A tryptophan on a strand was the one aromatic residue at this site, sitting beside a largely helical surface of leucines and charged side chains. The target was a PqqD family protein, and the binder a 113-residue nanobody.

Target sequence: MVMSTLVFPTRTNVRWDKNENGLITIFQEKKLGSFEKRISKIFGAPTEVKRPLDEMNSALWLLMDGTNNLSQIIAILDDLFAEKIAPAPERISKSIAEFRNLGLVDLVKHP

Starting nanobody: DVQLVESGGGLVQPGGSLRLSCAASESIFRTSTLAWYRQGPGEQRELVAVIFIDGDTLYADSVKGRFTISRDNAKNMVYLLMSNLRPEDTAVYYCNRLLSGPWGQGTQVTVSS

Predicted starting complex, target first:
Amino acid sequence: MVMSTLVFPTRTNVRWDKNENGLITIFQEKKLGSFEKRISKIFGAPTEVKRPLDEMNSALWLLMDGTNNLSQIIAILDDLFAEKIAPAPERISKSIAEFRNLGLVDLVKHP
Amino acid sequence: DVQLVESGGGLVQPGGSLRLSCAASESIFRTSTLAWYRQGPGEQRELVAVIFIDGDTLYADSVKGRFTISRDNAKNMVYLLMSNLRPEDTAVYYCNRLLSGPWGQGTQVTVSS
């Protein structure tokens, strides 16, 4: 609880788009070595992974702009989605952990 | 001190439309994510719509497709356009920073046949 007010989940500097329905797609560059990069250029293969987000994760993504702490994010999403994401703290924390594991979100501590 | 002033409420028939306005100070408008909340009779205040500094928006499920939040950066104004109003939309509507107090007086919206 106390740590949840000091931690600001913040999206990294990755490219993303929002469609007219409010759904986010993240474009993440593949972590390729020198050899894989050269192969990709030769064959013209895409160097990005597309990650379309569902409705809840799209809202979460927008809220992770560096201005909201974890407790605030949970409260906002619980208000917006209610029973669709119950239990909200567990589901939201799992989503943030997955974003962290993918290198898409940092947990920034603000003094 | 409250630096957000709500206006535009009134009595409307079901199915009608109404636009609420929120005048914000330049400092709040430039630096804050803003939101509309509402509180119906005997109910807790609930989040209705959010607008980010860059113009992205979020909506509560109960109002999606009927309400539109917008901002006018030149006038430091936030708006809530409410369409296809229902009796359950009857509430005092408040404009504020996201999850912040203090609250203004709000503006009453009454949807009655």

Numbering runs sequentially along each chain, not by an antibody scheme. All structures were predicted, and each mutation's effect was judged from a score for the modelled interface, with nothing measured.

The target's strands supplied that tryptophan, W16, along with R11 and K18. In the starting model, the binder's CDR2 residues F52 and L58 lay against the target's helical L62 and L63, while D56 and T57 engaged its K18. In CDR3, L98 and L99 met the target's I76. The framework contributed L47, against the target's D79 and L80, plus salt bridges from D61 and K64 to the target's K84 and E55. Each mutant was made from the parent, meaning the best design up to that point.

## Mutant 1: T33P and T57R

Computed binding went down sharply. The binder's T33 in CDR1 had only grazed the target's D65 and T67, while T57 made a backbone hydrogen bond to K18. The mutant could not be placed reliably. Proline may have distorted the loop, or arginine may have been repelled by the target's lysine.

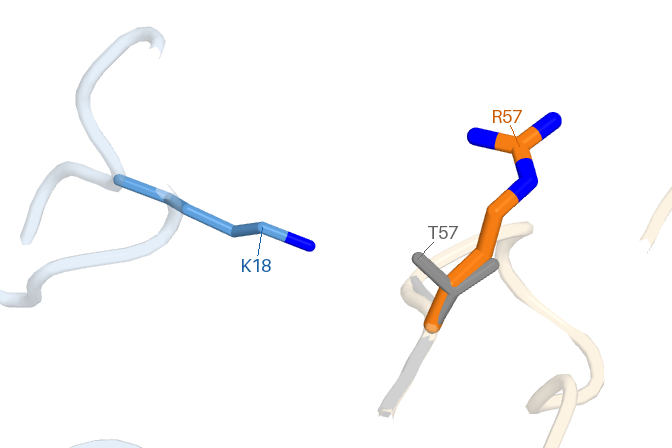
T57R near the target's K18, with the old side chain in gray, the new one in orange and target residues in blue. Throughout, dashed lines are the polar contacts of just the one model drawn; some don't hold up in repeat predictions, and the text doesn't count them.

## Mutant 2: F52L and L58W

This pair ranked far lower than the parent. Both CDR2 residues had rested on the target's L62 and L63, with the binder's L58 also reaching A59 and L80. No dependable complex emerged. Shrinking one side chain while enlarging its neighbour kept the surface hydrophobic but presumably spoiled its shape.

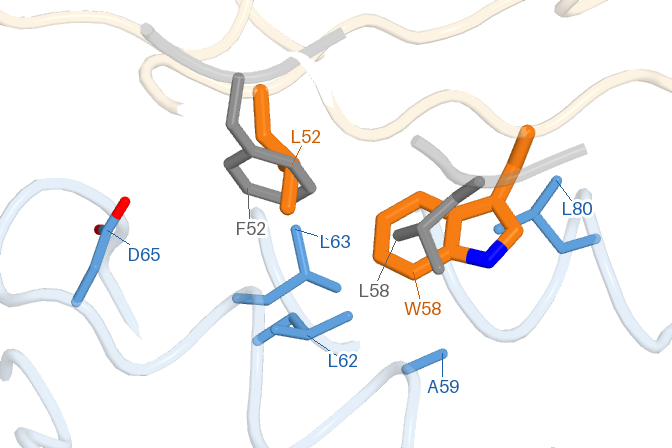
L58W and F52L with the target's A59, L62, L63, D65 and L80.

## Mutant 3: L98Y and L99F

The mutant was much inferior by the score. Both CDR3 leucines had touched the target's I76, and L99 also lay along Q72 and A75. With aromatic rings in their place, the binding mode became uncertain, perhaps because rigid rings could not settle against that helix.

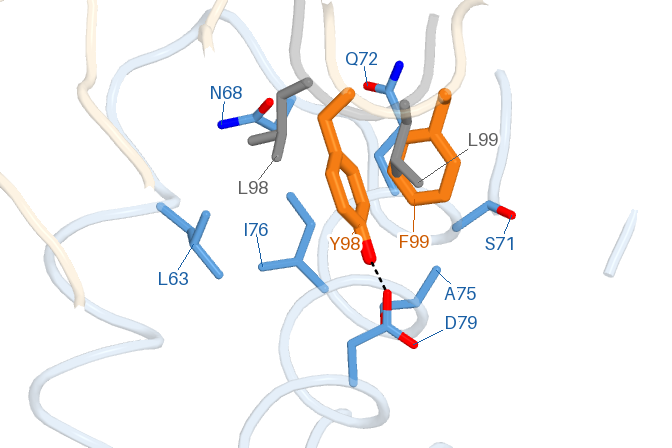
L99F and L98Y with target residues including Q72, A75 and I76.

## Mutant 4: D56T and L58Y

Predicted binding dropped steeply. The binder's D56 had formed a salt bridge with the target's K18 and leaned on L62. Threonine removed that charge, while tyrosine brought a large ring into the hydrophobic patch at binder position 58. Without a trustworthy pose, the two effects could not be separated.

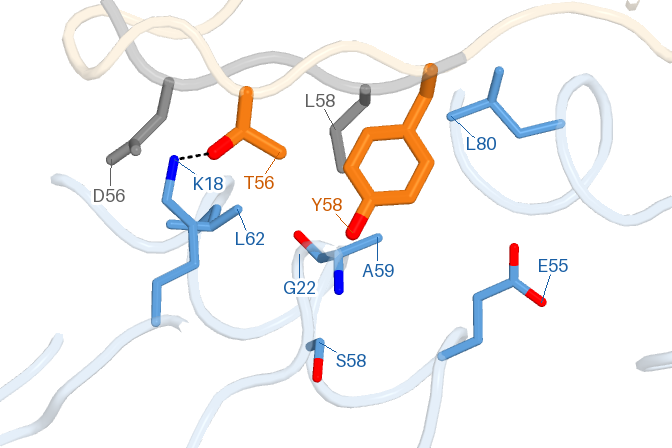
L58Y and D56T with target residues including K18, A59, L62 and L80.

## Mutant 5: L58R and L98F

These mutations ranked far below the parent. The binder's leucines had covered nonpolar target surface, L58 around L62 and L80, and L98 at I76. The mutant's placement was unresolved. Burying arginine among leucines would probably be costly, though the phenylalanine could also have contributed.

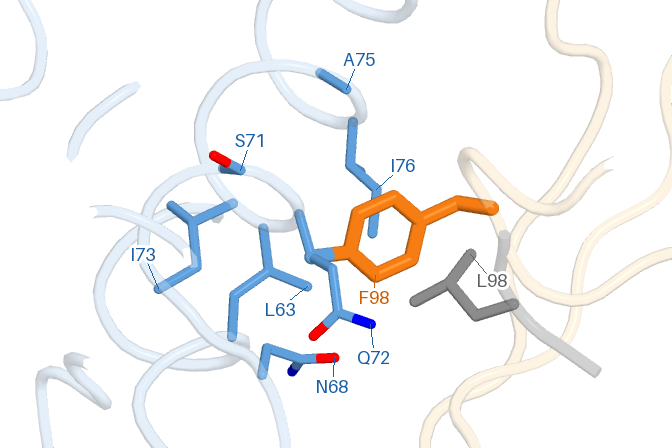
L98F with target residues including L63, Q72, A75 and I76.

## Mutant 6: T57Q and Y59F

Computed binding was essentially unchanged, and the parent was kept. The binder's Q57 lost the backbone hydrogen bond to the target's K18, while F59 brushed L80 as lightly as the tyrosine had. Nearby, the binder's D56 gained packing against K18 and its L58 lost contact with L62. Neither that hydrogen bond nor the tyrosine hydroxyl appeared essential here.

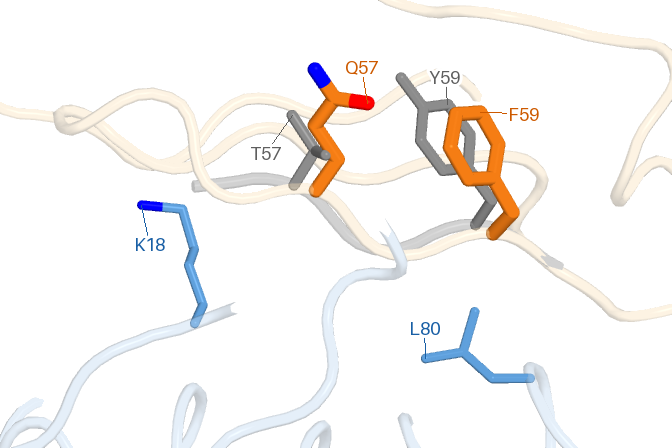
T57Q and Y59F with the target's K18 and L80.

## Mutant 7: D56N and S100R

Computed binding went up greatly, and this mutant became the parent. The binder's N56 stayed against the target's L62 but gave up the salt bridge to K18. In CDR3, position 100 had no consistent contact as either serine or arginine. Elsewhere, the binder's L47 gained a backbone hydrogen bond to the target's D79.

These contacts hardly explained so large a gain. Both mutations made the binder more positive, which might have suited the target's acidic D65 and D79, but neither was tested alone.

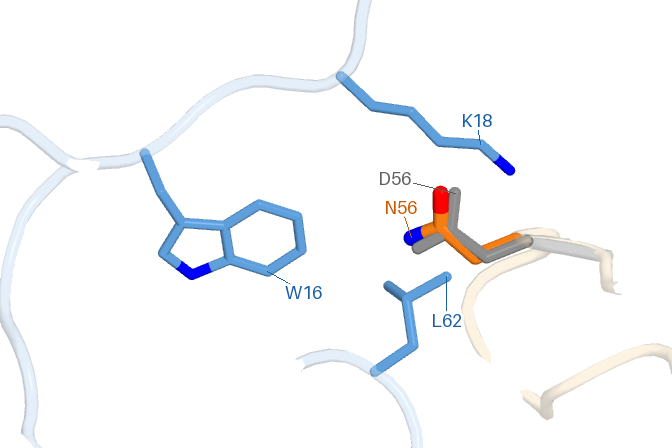
D56N with the target's W16, K18 and L62.

## Mutant 8: S32N and L58I

The pair ranked higher and was carried forward. Binder position 32 in CDR1 made no lasting contact before or after. Its I58 met the same target residues as the leucine had: A59, L62, L63 and L80. Isoleucine keeps leucine's size but branches nearer the backbone, so it may have fitted better, though an indirect effect of N32 remained possible.

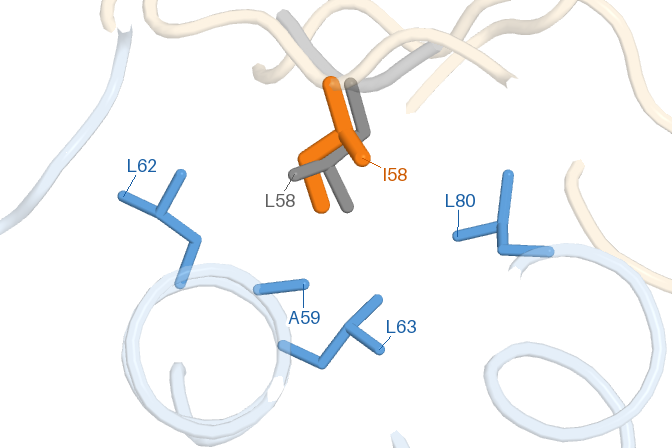
L58I with the target's A59, L62, L63 and L80.

## Mutant 9: F52W and T57Q

By the score, this mutant was far inferior. The binder's W52 retained the target's L62 and L63 and added a hydrogen bond to D65, while Q57 traded threonine's hydrogen bonding to K18 for a glancing contact. T57Q had been tolerated in mutant 6, which cast suspicion on the bulky tryptophan, although threonine may have mattered more in this parent.

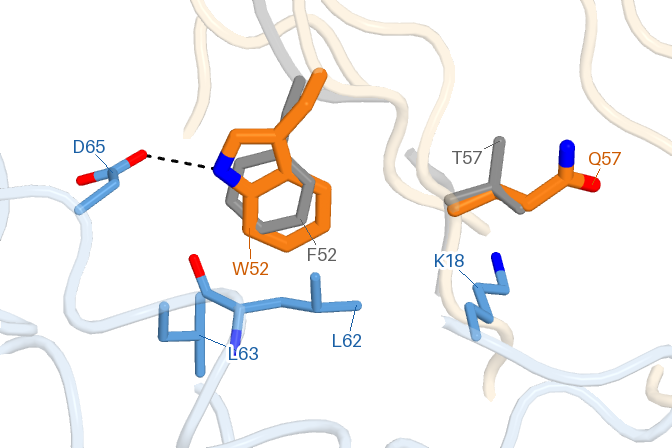
F52W and T57Q with the target's K18, L62, L63 and D65.

## Mutant 10: D54W and Y59V

Modelled binding went down a long way, and no reliable pose remained. In the binder's CDR2, D54 had made no persistent contact and Y59 had only skimmed the target's L80, so lost contacts offered little explanation. Either mutation might have disturbed the conformation of CDR2.

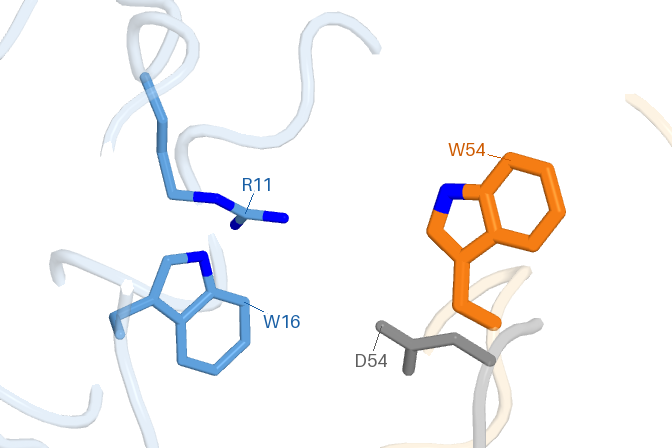
D54W with the target's R11 and W16.

## Mutant 11: F52Y and L98I

This combination ranked much lower. The binder's F52 had sat on the target's L62 and L63, and its L98 on I76. Although both substitutions were conservative, the complex could no longer be modelled with confidence. An added hydroxyl beside the target's leucines or altered branching against I76 could have been responsible.

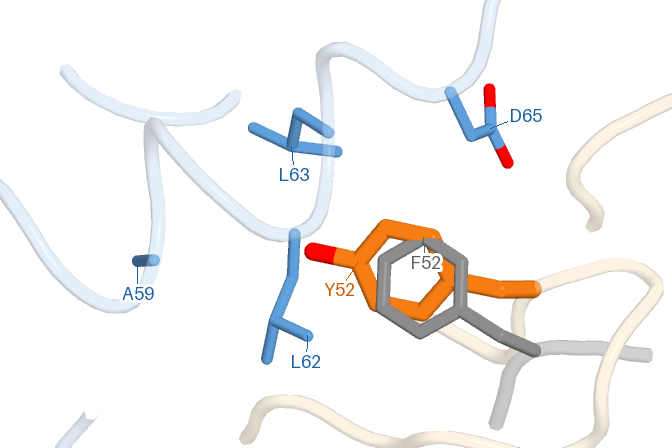
F52Y with the target's A59, L62, L63 and D65.

## Mutant 12: F52N and N56Y

Computed binding fell heavily. The binder's N52 replaced packing on the target's L62 and L63 with hydrogen bonds to the L62 backbone and D65. Its Y56 kept L62 and extended to W16 and K18. The binder's T33 also gained hydrogen bonds to T67 and N68, while its L47 picked up I76 but lost the backbone bond to D79. The new contacts apparently could not repay the losses, which included hydrophobic cover over the target's leucines.

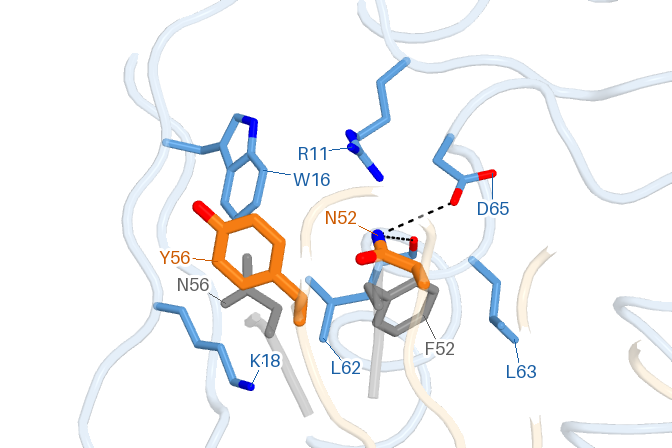
F52N and N56Y with target residues including W16, K18, L62, L63 and D65.

## Mutant 13: I58W and L98W

The double tryptophan mutant was greatly inferior by the score. The binder's I58 had nestled among the target's A59, L62, L63 and L80, and its L98 against I76. No convincing pose was found, plausibly because the large rings overfilled spaces suited to smaller side chains.

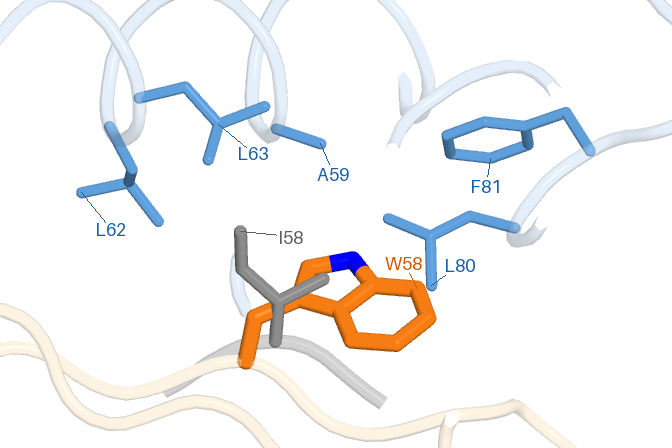
I58W with the target's A59, L62, L63, L80 and F81.

## Mutant 14: F52M and D54S

This mutant ranked about level with the parent and was not adopted. The binder's M52 held the target's L62 but not L63, and S54, like the aspartate, had no steady partner. The binder's T33 gained hydrogen bonds to T67 and N68, and its L47 gained packing on I76. Its L47 and T57 lost their backbone bonds to D79 and K18, and its L99 left Q72. Flexible, nonpolar methionine seemed a workable substitute for the ring.

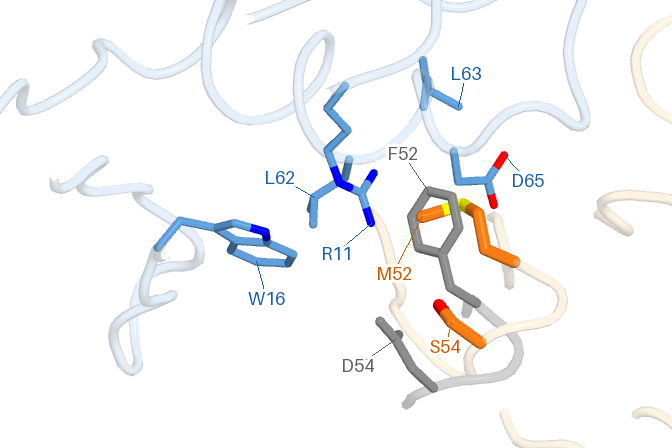
F52M and D54S with the target's R11, W16, L62, L63 and D65.

## Mutant 15: F52R and I58H

Predicted binding went down drastically. Arginine and histidine replaced the two binder side chains covering the target's L62 and L63, and the pose became uncertain. Polar groups there would probably have shed water without finding enough partners in return.

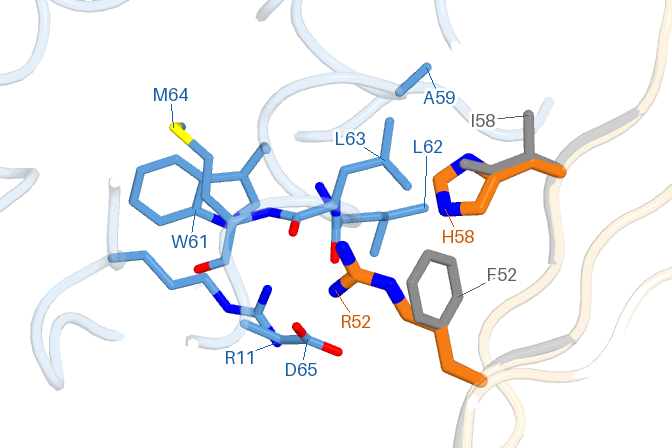
I58H and F52R laid onto the earlier design's pose, with target residues including A59, L62, L63 and D65.

## Mutant 16: T33S and G101E

The mutant was superior by the score and replaced the parent. The binder's S33 grazed the target's D65, as threonine had, and position 101 in CDR3 remained without a stable contact. However, the neighbouring R100 now hydrogen-bonded to the target's T67 backbone and N68, while the binder's L99 lost Q72. Replacing a flexible glycine may have repositioned CDR3, though T33S could have shared in the effect.

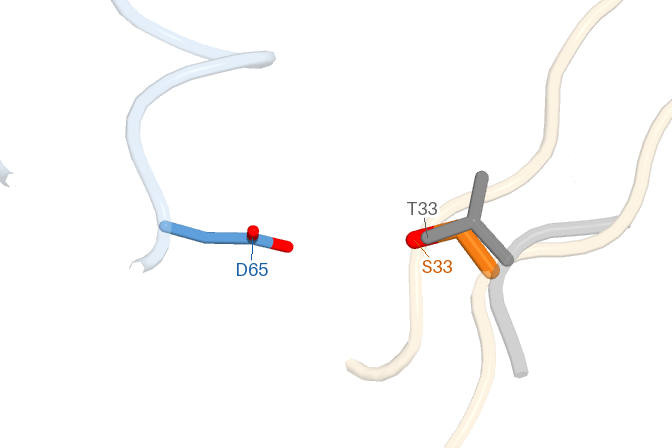
T33S beside the target's D65.

## The resulting design

Mutant 16 was the best overall, ranking far higher than the start with a confidently predicted interface. It carried S32N, T33S, D56N, L58I, S100R and G101E.

Final nanobody: DVQLVESGGGLVQPGGSLRLSCAASESIFRTNSLAWYRQGPGEQRELVAVIFIDGNTIYADSVKGRFTISRDNAKNMVYLLMSNLRPEDTAVYYCNRLLREPWGQGTQVTVSS

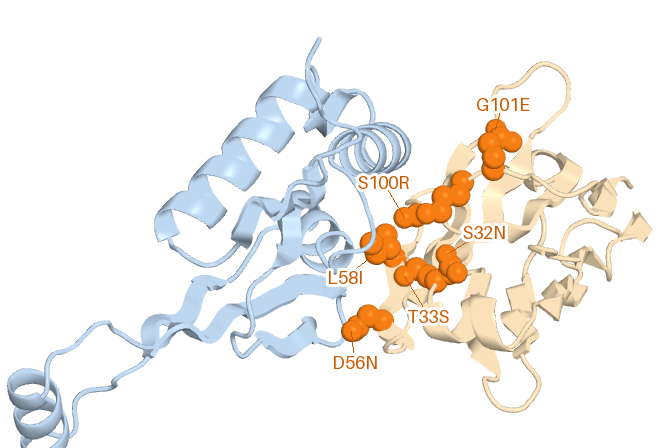
The final complex, with the target in pale blue, the binder in pale orange and the mutated side chains as orange spheres.

The predictions favored nonpolar cover over the target's L62, L63, I76 and L80. On the binder, that meant phenylalanine at 52, with methionine a possible alternative, isoleucine or leucine at 58, and the original leucines at 47, 98 and 99.

Around this core, the best model placed the binder's N56 against the target's L62, its T57 backbone on K18, and its R100 in hydrogen bonds with T67, N68 and Q72. The framework salt bridges from D61 and K64 to the target's K84 and E55 persisted but were never tested. A salt bridge to K18 appeared dispensable.

The predictions argued against rings or charge at binder position 58, aromatics at 98 and 99, and polar or larger residues at 52. Because mutations always came in pairs, these were patterns rather than isolated effects. Extra hydrogen bonds did not rescue mutants that disturbed the core, so the computed preference was for closely fitted hydrophobic side chains at the centre and polar contacts at the rim.